Sequence changes in a nanobody modelled against a DUF1311 domain-containing protein

The target was a DUF1311 domain-containing protein from Gammaproteobacteria, and the sequence used may represent a single domain of it. The site was a mostly helical surface on which hydrophobic side chains lay among charged ones.

Target sequence: MRFLLVFNLVLMSFCAQAQEREIPEDCEVLEGWVTVWIDQVRQAREQIINLKMEGQAPDSDLESKYEYVKYESERFSKAFETRCNSQGFQAQN

Starting nanobody (VHH) sequence: QLQLVESGGGLVQAGGSMRLSCAASRNIINFVMGWHRQAPGKQRELVAKIEGSRTDYADSVKGRFTISRDNTKNTVYLQMNSLKVEDTAVYYCAAVDSFTANDYWGQGTQVTVSS

Co-folded model of the target and the binder:
């Protein structure tokens, strides 16, 4: 009888831990960063739209920038909603 | 997804006129719409684009071609007047979504200008 040993190699996923920008605890500072990230998303999207209308594709640097600023925008916005709505921020939306 | 279908191409005499249509499968109000062309042995080039009411044209067609849109019919037009032999090309409709930056292309329609 042959033994079938199936070793699941647990490949330690080195999630190459990208150094994530630390989210500020101060709600006024955090609100400022949310505004910055939203503006960065808009700017990157505009660049991609303009290239595509010219029949071009964004290069990998621009695509990575777009994905990065979207990721940071979501991360900071969620932190702001979680930490700062209970403290009376975001009354205007 | 957005599907684009061009129509209106064919054979025309130099100095003549032709109108191309681009039918979209859904509402196009939030898209930047445009026409490109590719002549034999040449690179594809933007001919005209429309975003809202703003239009822009390649220098080679300015004054002769007019892009327009009818959002109620989900259709974009290219009116081509004073046609020249060098306008001979496959004409493509293109769209870019203003929210996602995704682009969409039609399959093209041939325009042939004979002298």
């Amino acid at each position: 009888m042959r033994f079938l040993l199936v070793f699941n190699l647990v490949l330690m996923s080195f999630c190459a831990q990208a150094q994530e920008r630390e989210i500020p605890e101060d709600c006024e500072v955090l609100e400022g960063w949310v505004t910055v990230w939203i503006d960065q998303v808009r700017q990157a999207r505009e660049q991609i739209i303009n290239l595509k209308m010219e029949g071009q594709a964004p290069d990998s640097d621009l695509e990575s920038k777009y994905e990065y600023v979207k990721y940071e925008s979501e991360r900071f916005s969620k932190a702001f909603e979680t930490r700062c709505n209970s403290q009376g921020f975001q009354a205007q939306n | 997804q957005l599907q684009l279908v061009e129509s209106g191409g064919g054979l025309v005499q130099a100095g003549g006129s032709m109108r191309l249509s681009c039918a979209a499968s859904r509402n196009i109000i939030n898209f930047v719409m445009g026409w490109h062309r590719q002549a034999p042995g040449k690179q594809r080039e933007l001919v005209a684009k429309i975003e809202g009411s703003r239009t822009d044209y390649a220098d080679s067609v300015k004054g002769r071609f007019t892009i327009s849109r009818d959002n109620t019919k989900n259709t974009v037009y290219l009116q081509m007047n004073s046609l020249k032999v060098e306008d001979t090309a496959v004409y493509y409709c293109a769209a870019v979504d203003s929210f996602t930056a995704n682009d969409y292309w039609g399959q093209g329609t041939q325009v042939t200008v004979s002298s």

All structures and binding outcomes described here were computed predictions, and none was measured experimentally. Residues are numbered sequentially along each chain, without an antibody numbering scheme.

In the starting model, binder V32 in CDR1 rested against target M53, and binder V96 in CDR3 lay against target I49, K52 and M53. Further along CDR3, the backbones of F99 and A101 formed hydrogen bonds with target R45 and K52, respectively. Binder A101 also touched target I48, and binder D103 formed a salt bridge with target K52. From the framework, H36 hydrogen-bonded to the backbone of target M53, and W105 lay over target G55. Each variant was made from, and compared with, the best design up to that point, termed the parent.

Variant 1. G34E in CDR1 and S98R in CDR3 together ranked far lower than the starting design. Binder G34 had only grazed target M53, and binder S98 had grazed target R45 and I49. The variant could not be placed confidently on the target. A glutamate may have crowded the methionine, or an arginine may have been repelled by target R45, but the two effects could not be separated. The starting design remained the parent.

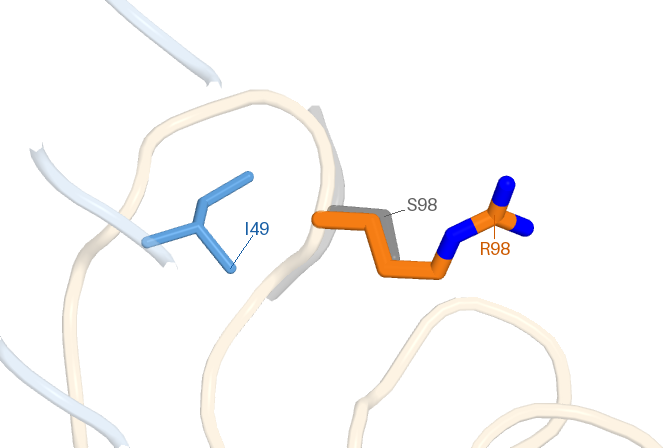
S98R near target I49, with the variant overlaid on the parent's pose, the old side chain in gray, the new one in orange and the target residue in blue. Throughout, dashed lines are the polar contacts of just the one model drawn; the text follows the consensus of the predictions, so the two can differ.

Variant 2. E51R in CDR2 was predicted to be advantageous. The glutamate had made no stable contact with the target, whereas the arginine formed a salt bridge with target E46. Binder K49 also came to lie against target M53. Reversing the charge probably helped by presenting a long, positive side chain to an acidic part of the helix. This variant became the parent.

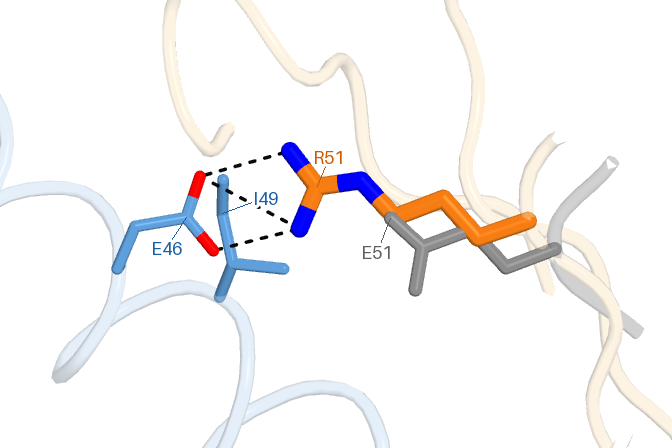
E51R with target E46 and I49.

Variant 3. Combining M33F in CDR1 with N102Y in CDR3 gave a design that ranked lower. Like the residues they replaced, the aromatic side chains made only marginal contact with target M53 and K52, respectively. Binder K49 gained a salt bridge with target E54, but binder H36 lost its hydrogen bond to the backbone of target M53. The added bulk may have shifted the interface without supplying useful packing. Neither change was kept.

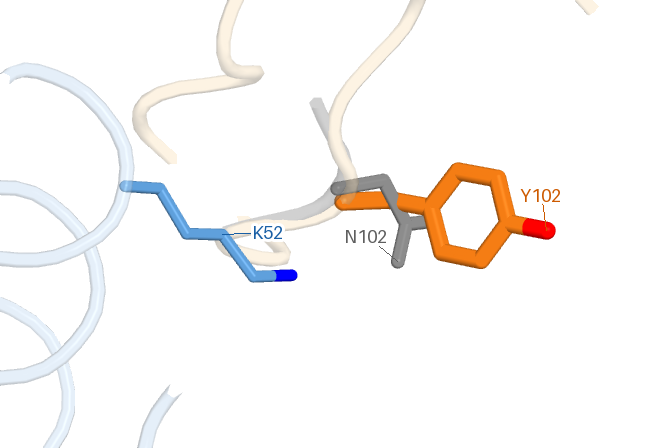
N102Y with target K52.

Variant 4. N102D in CDR3 was predicted to be tolerated, ranking about level with the parent. Although an aspartate can pair with a lysine, this one merely brushed target K52, as the asparagine had, and formed no salt bridge. The parent was retained.

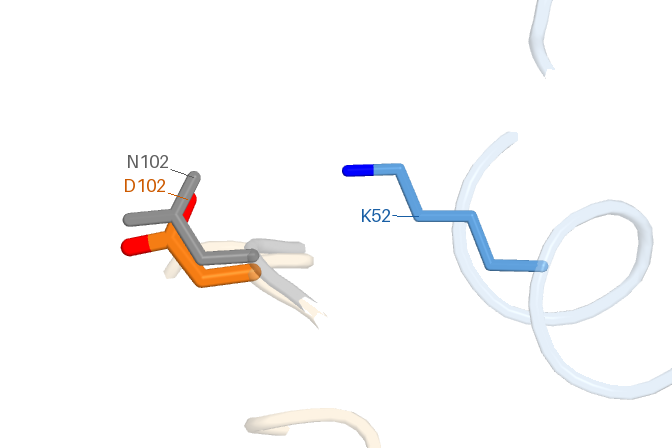
N102D with target K52.

Variant 5. The CDR3 changes S98W, F99Y, T100I and D103L were jointly predicted to be severely damaging. In the parent, the backbone hydrogen bond to target R45 came from binder S98, while binder F99 and T100 lightly touched target R45 and Y66. Binder D103 lay against target K52 and paired with its charge. No reliable binding arrangement emerged for the variant. Leucine could not preserve that salt bridge, and tryptophan may have been too bulky at position 98, although no single change could be blamed. All were discarded.

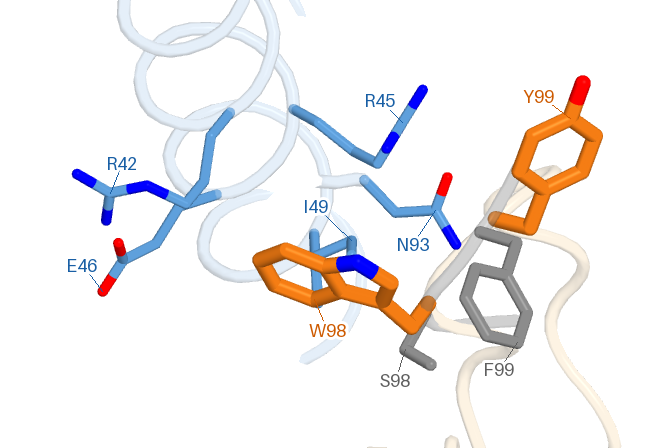
S98W and F99Y with target R42, R45, E46, I49 and N93.

Variant 6. With V32L in CDR1 and F99H in CDR3, the design ranked higher. Binder V32 had rested on target M53 alone, whereas the longer leucine reached both I49 and M53. At binder position 99, slight contact with target R45 persisted and that with Y66 disappeared. Elsewhere, framework L46 settled against target M53, and binder K49 formed a salt bridge with target E54. Fuller coverage of the hydrophobic patch was a plausible explanation, though neither change was tested alone. Both passed into the new parent.

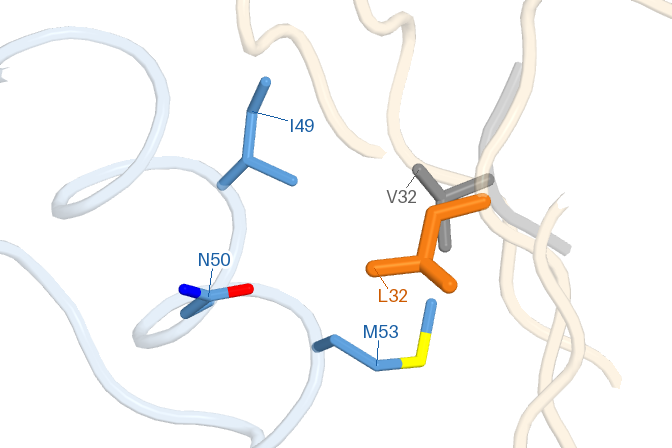
V32L with target I49, N50 and M53.

Variant 7. M33V in CDR1 left the ranking essentially unchanged. Both methionine and valine only skimmed target M53, suggesting that this side chain contributed little to the interface and could be shortened at little cost. The change was not carried forward.

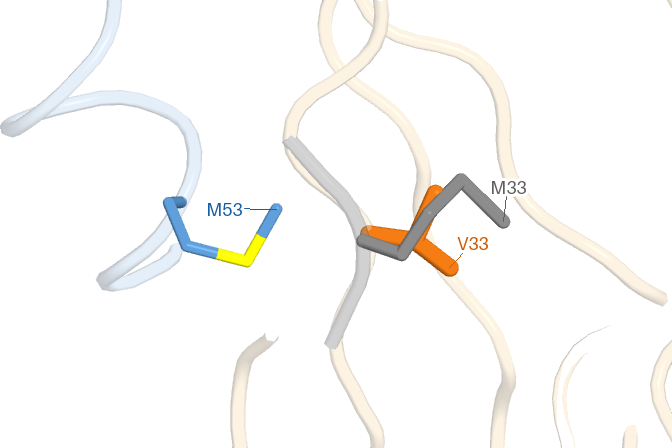
M33V with target M53.

Variant 8. I29V and F31Y in CDR1, together with S98L and H99D in CDR3, were predicted to be advantageous. Binder positions 29 and 31 had no persistent target contact before or after. Binder L98 preserved the serine's backbone hydrogen bond to target R45 and added packing against target I49. Binder D99 lightly touched target R45, as the histidine had, and also Y66, but formed no salt bridge. The leucine's hydrophobic contact was the clearest structural difference, but the gain could be assigned only to the whole set. This variant became the parent.

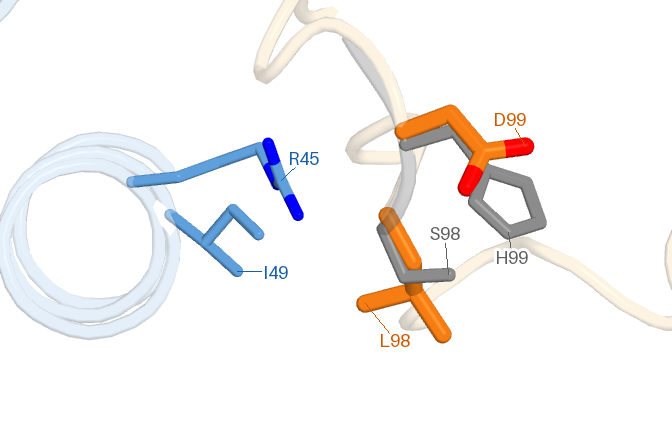
S98L and H99D with target R45 and I49.

Variant 9. The single change K49Y in CDR2 ranked far lower. The lysine had both lain against target M53 and formed a salt bridge with target E54, and the tyrosine kept only the first contact. In the framework, H36 lost its hydrogen bond to the backbone of target M53 and its contact with E54, while binder L46 parted from target M53. A rigid, uncharged ring thus appeared to disturb a group of neighbouring interactions that the flexible lysine had accommodated. The parent kept K49.

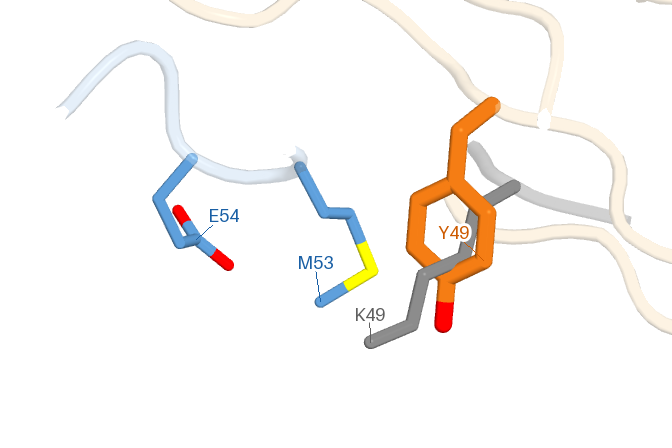
K49Y with target M53 and E54.

Variant 10. A101E and D103W, both in CDR3, were predicted to be highly damaging. Binder A101 had fitted against target I48 with its backbone hydrogen-bonded to target K52, and binder D103 had paired with that same lysine. The variant's position on the target was too uncertain for contacts to be assigned. Glutamate may have suited the alanine's hydrophobic setting poorly, and tryptophan removed the charge at position 103 while adding bulk. Either could have contributed, and both were dropped.

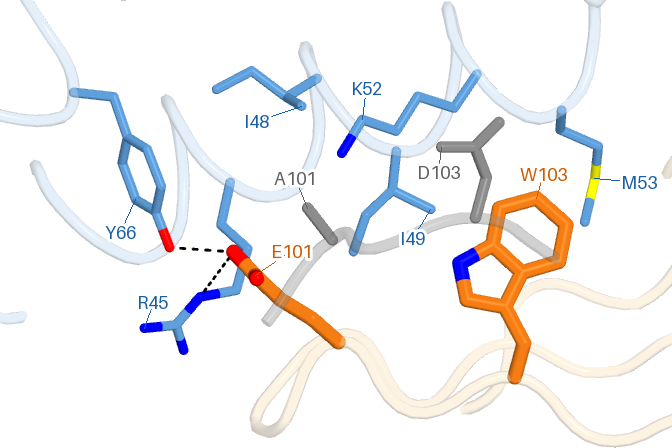
A101E and D103W with target R45, I48, I49, K52, M53 and Y66.

Variant 11. On its own, G34S in CDR1 ranked far below the parent. The glycine had scarcely touched target M53, yet with serine no dependable complex was modelled. So slight a contact did not itself explain the result. Glycine may have left room for the methionine or allowed a local conformation that other residues disfavor, and either reading would also fit variant 1. G34 was retained.

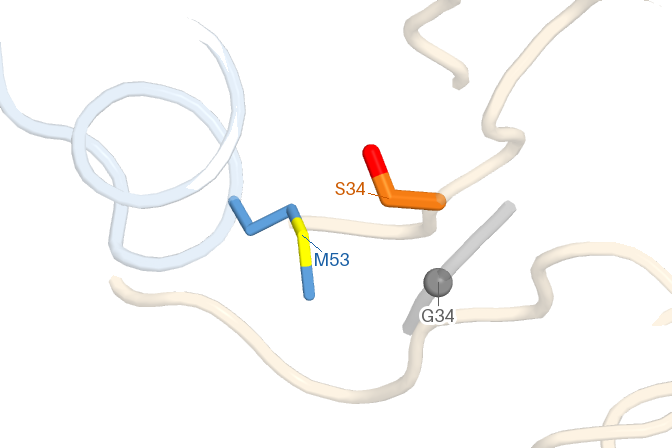
G34S with target M53.

Variant 12. The CDR3 pair V96I and D103Q was predicted to be damaging. Isoleucine contacted target I49, K52 and M53, just as valine had. Glutamine stayed against target K52, but a hydrogen bond to the lysine's backbone replaced the salt bridge. Binder H36 gained packing against target M53 and lost it against E54. Loss of the charge pair was a reasonable explanation, although crowding by the isoleucine could not be excluded. The parent was unchanged.

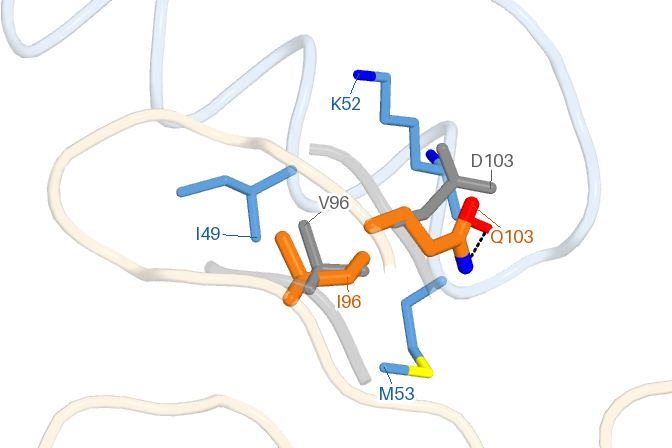
V96I and D103Q with target I49, K52 and M53.

Variant 13. A design carrying the reversion L32V in CDR1 and D97S in CDR3 ranked lower. Valine still met target M53 but no longer reached I49, while binder position 97 remained in only faint contact with target I49. Binder H36 lost its contact with target E54. The result agreed with variant 6 in suggesting that leucine's extra reach was useful, though a second change was again present. Neither was adopted.

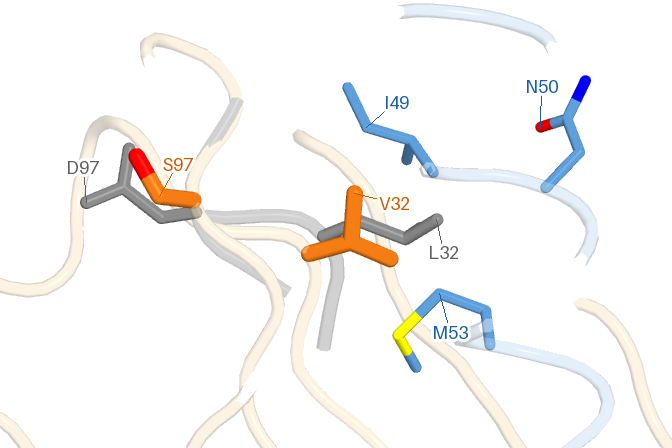
L32V and D97S with target I49, N50 and M53.

Variant 14. R51Q in CDR2 with D103E in CDR3 ranked lower than the parent. The neutral glutamine gave up the arginine's salt bridge with target E46 and found no lasting contact in its place. The glutamate still lay against target K52 but, despite its charge, no longer formed a salt bridge, perhaps because its extra methylene group misplaced the carboxylate. Contact between binder H36 and target E54 was also lost. Either missing salt bridge could have mattered, and the parent was kept.

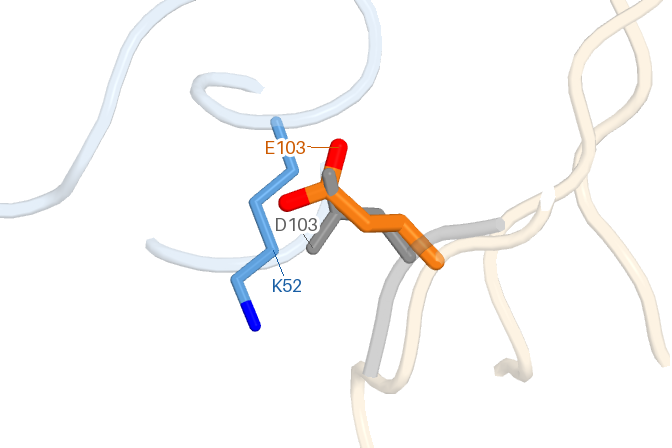
D103E with target K52.

Variant 15. Introducing L98W and T100W into CDR3 was predicted to be severely damaging. Binder L98 had packed against target I49 and hydrogen-bonded through its backbone to target R45, whereas binder T100 had only brushed target R45 and Y66. The variant had no trustworthy placement on the target. The large indole rings may not have fitted between loop and helix. Variant 5 had also contained W98, but neither variant isolated it. Both changes were rejected.

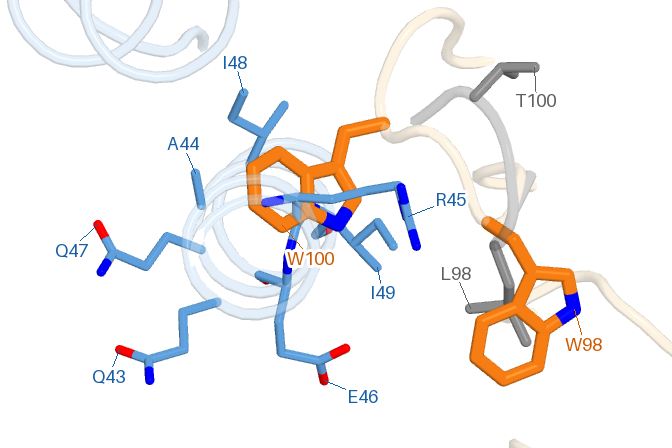
L98W and T100W, with the variant overlaid on the parent's pose, beside target residues Q43 to I49.

Variant 16. G34A in CDR1 combined with V96I in CDR3 ranked far lower. Isoleucine preserved the valine's contacts with target I49, K52 and M53, while alanine lacked even the glycine's slight contact with target M53. Binder H36 and L46 lost their packing against target E54 and M53, respectively, and the salt bridge from binder K49 to target E54 disappeared. In light of variant 11, even a methyl group at position 34 may have displaced this face of the nanobody, although V96I could have contributed. The parent was retained.

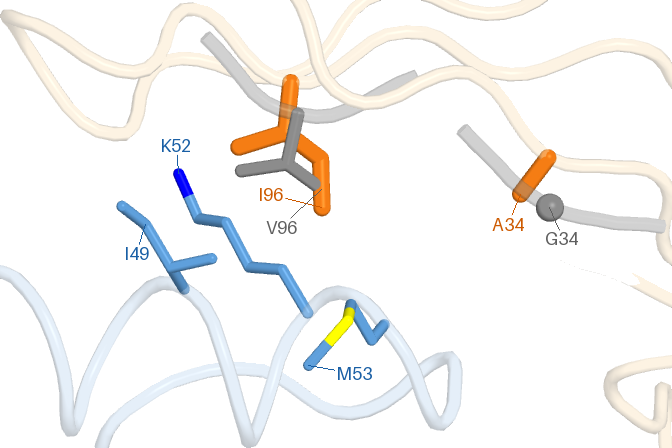
V96I and G34A with target I49, K52 and M53.

The best design overall was variant 8, which differed from the start by I29V, F31Y, V32L, E51R, S98L and F99D. It ranked far higher than the starting nanobody, and its interface was predicted with moderate confidence.

Final sequence: QLQLVESGGGLVQAGGSMRLSCAASRNIVNYLMGWHRQAPGKQRELVAKIRGSRTDYADSVKGRFTISRDNTKNTVYLQMNSLKVEDTAVYYCAAVDLDTANDYWGQGTQVTVSS

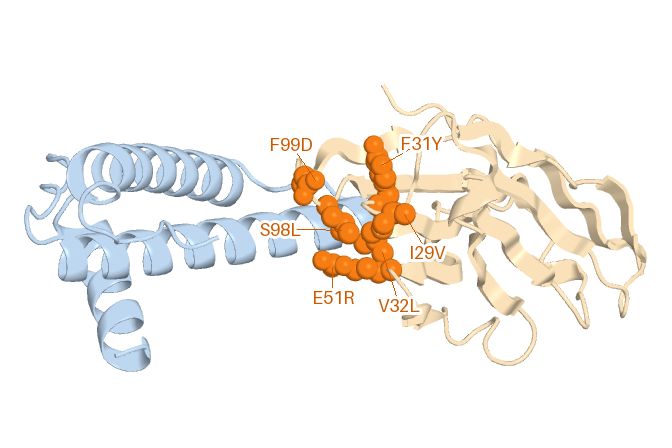
The whole final complex, with the target in pale blue, the binder in pale orange and the side chains that differ from the start as orange spheres.

Taken together, the predictions favored a binder that covered target I49 and M53 with medium-sized aliphatic side chains, namely L32, V96 and L98, and set a small A101 against target I48. Around this patch they favored complementary charges of suitable length: binder R51 for target E46, binder K49 for target E54 and binder D103 for target K52. Framework H36, L46 and W105, which were never varied, completed the modelled interface along target M53 to G55. The predictions disfavored replacing binder G34, even with a small residue, and exchanging binder K49 for tyrosine. On the less direct evidence of combined changes, they also disfavored replacing binder D103, enlarging V96 or A101, and loading CDR3 with tryptophan.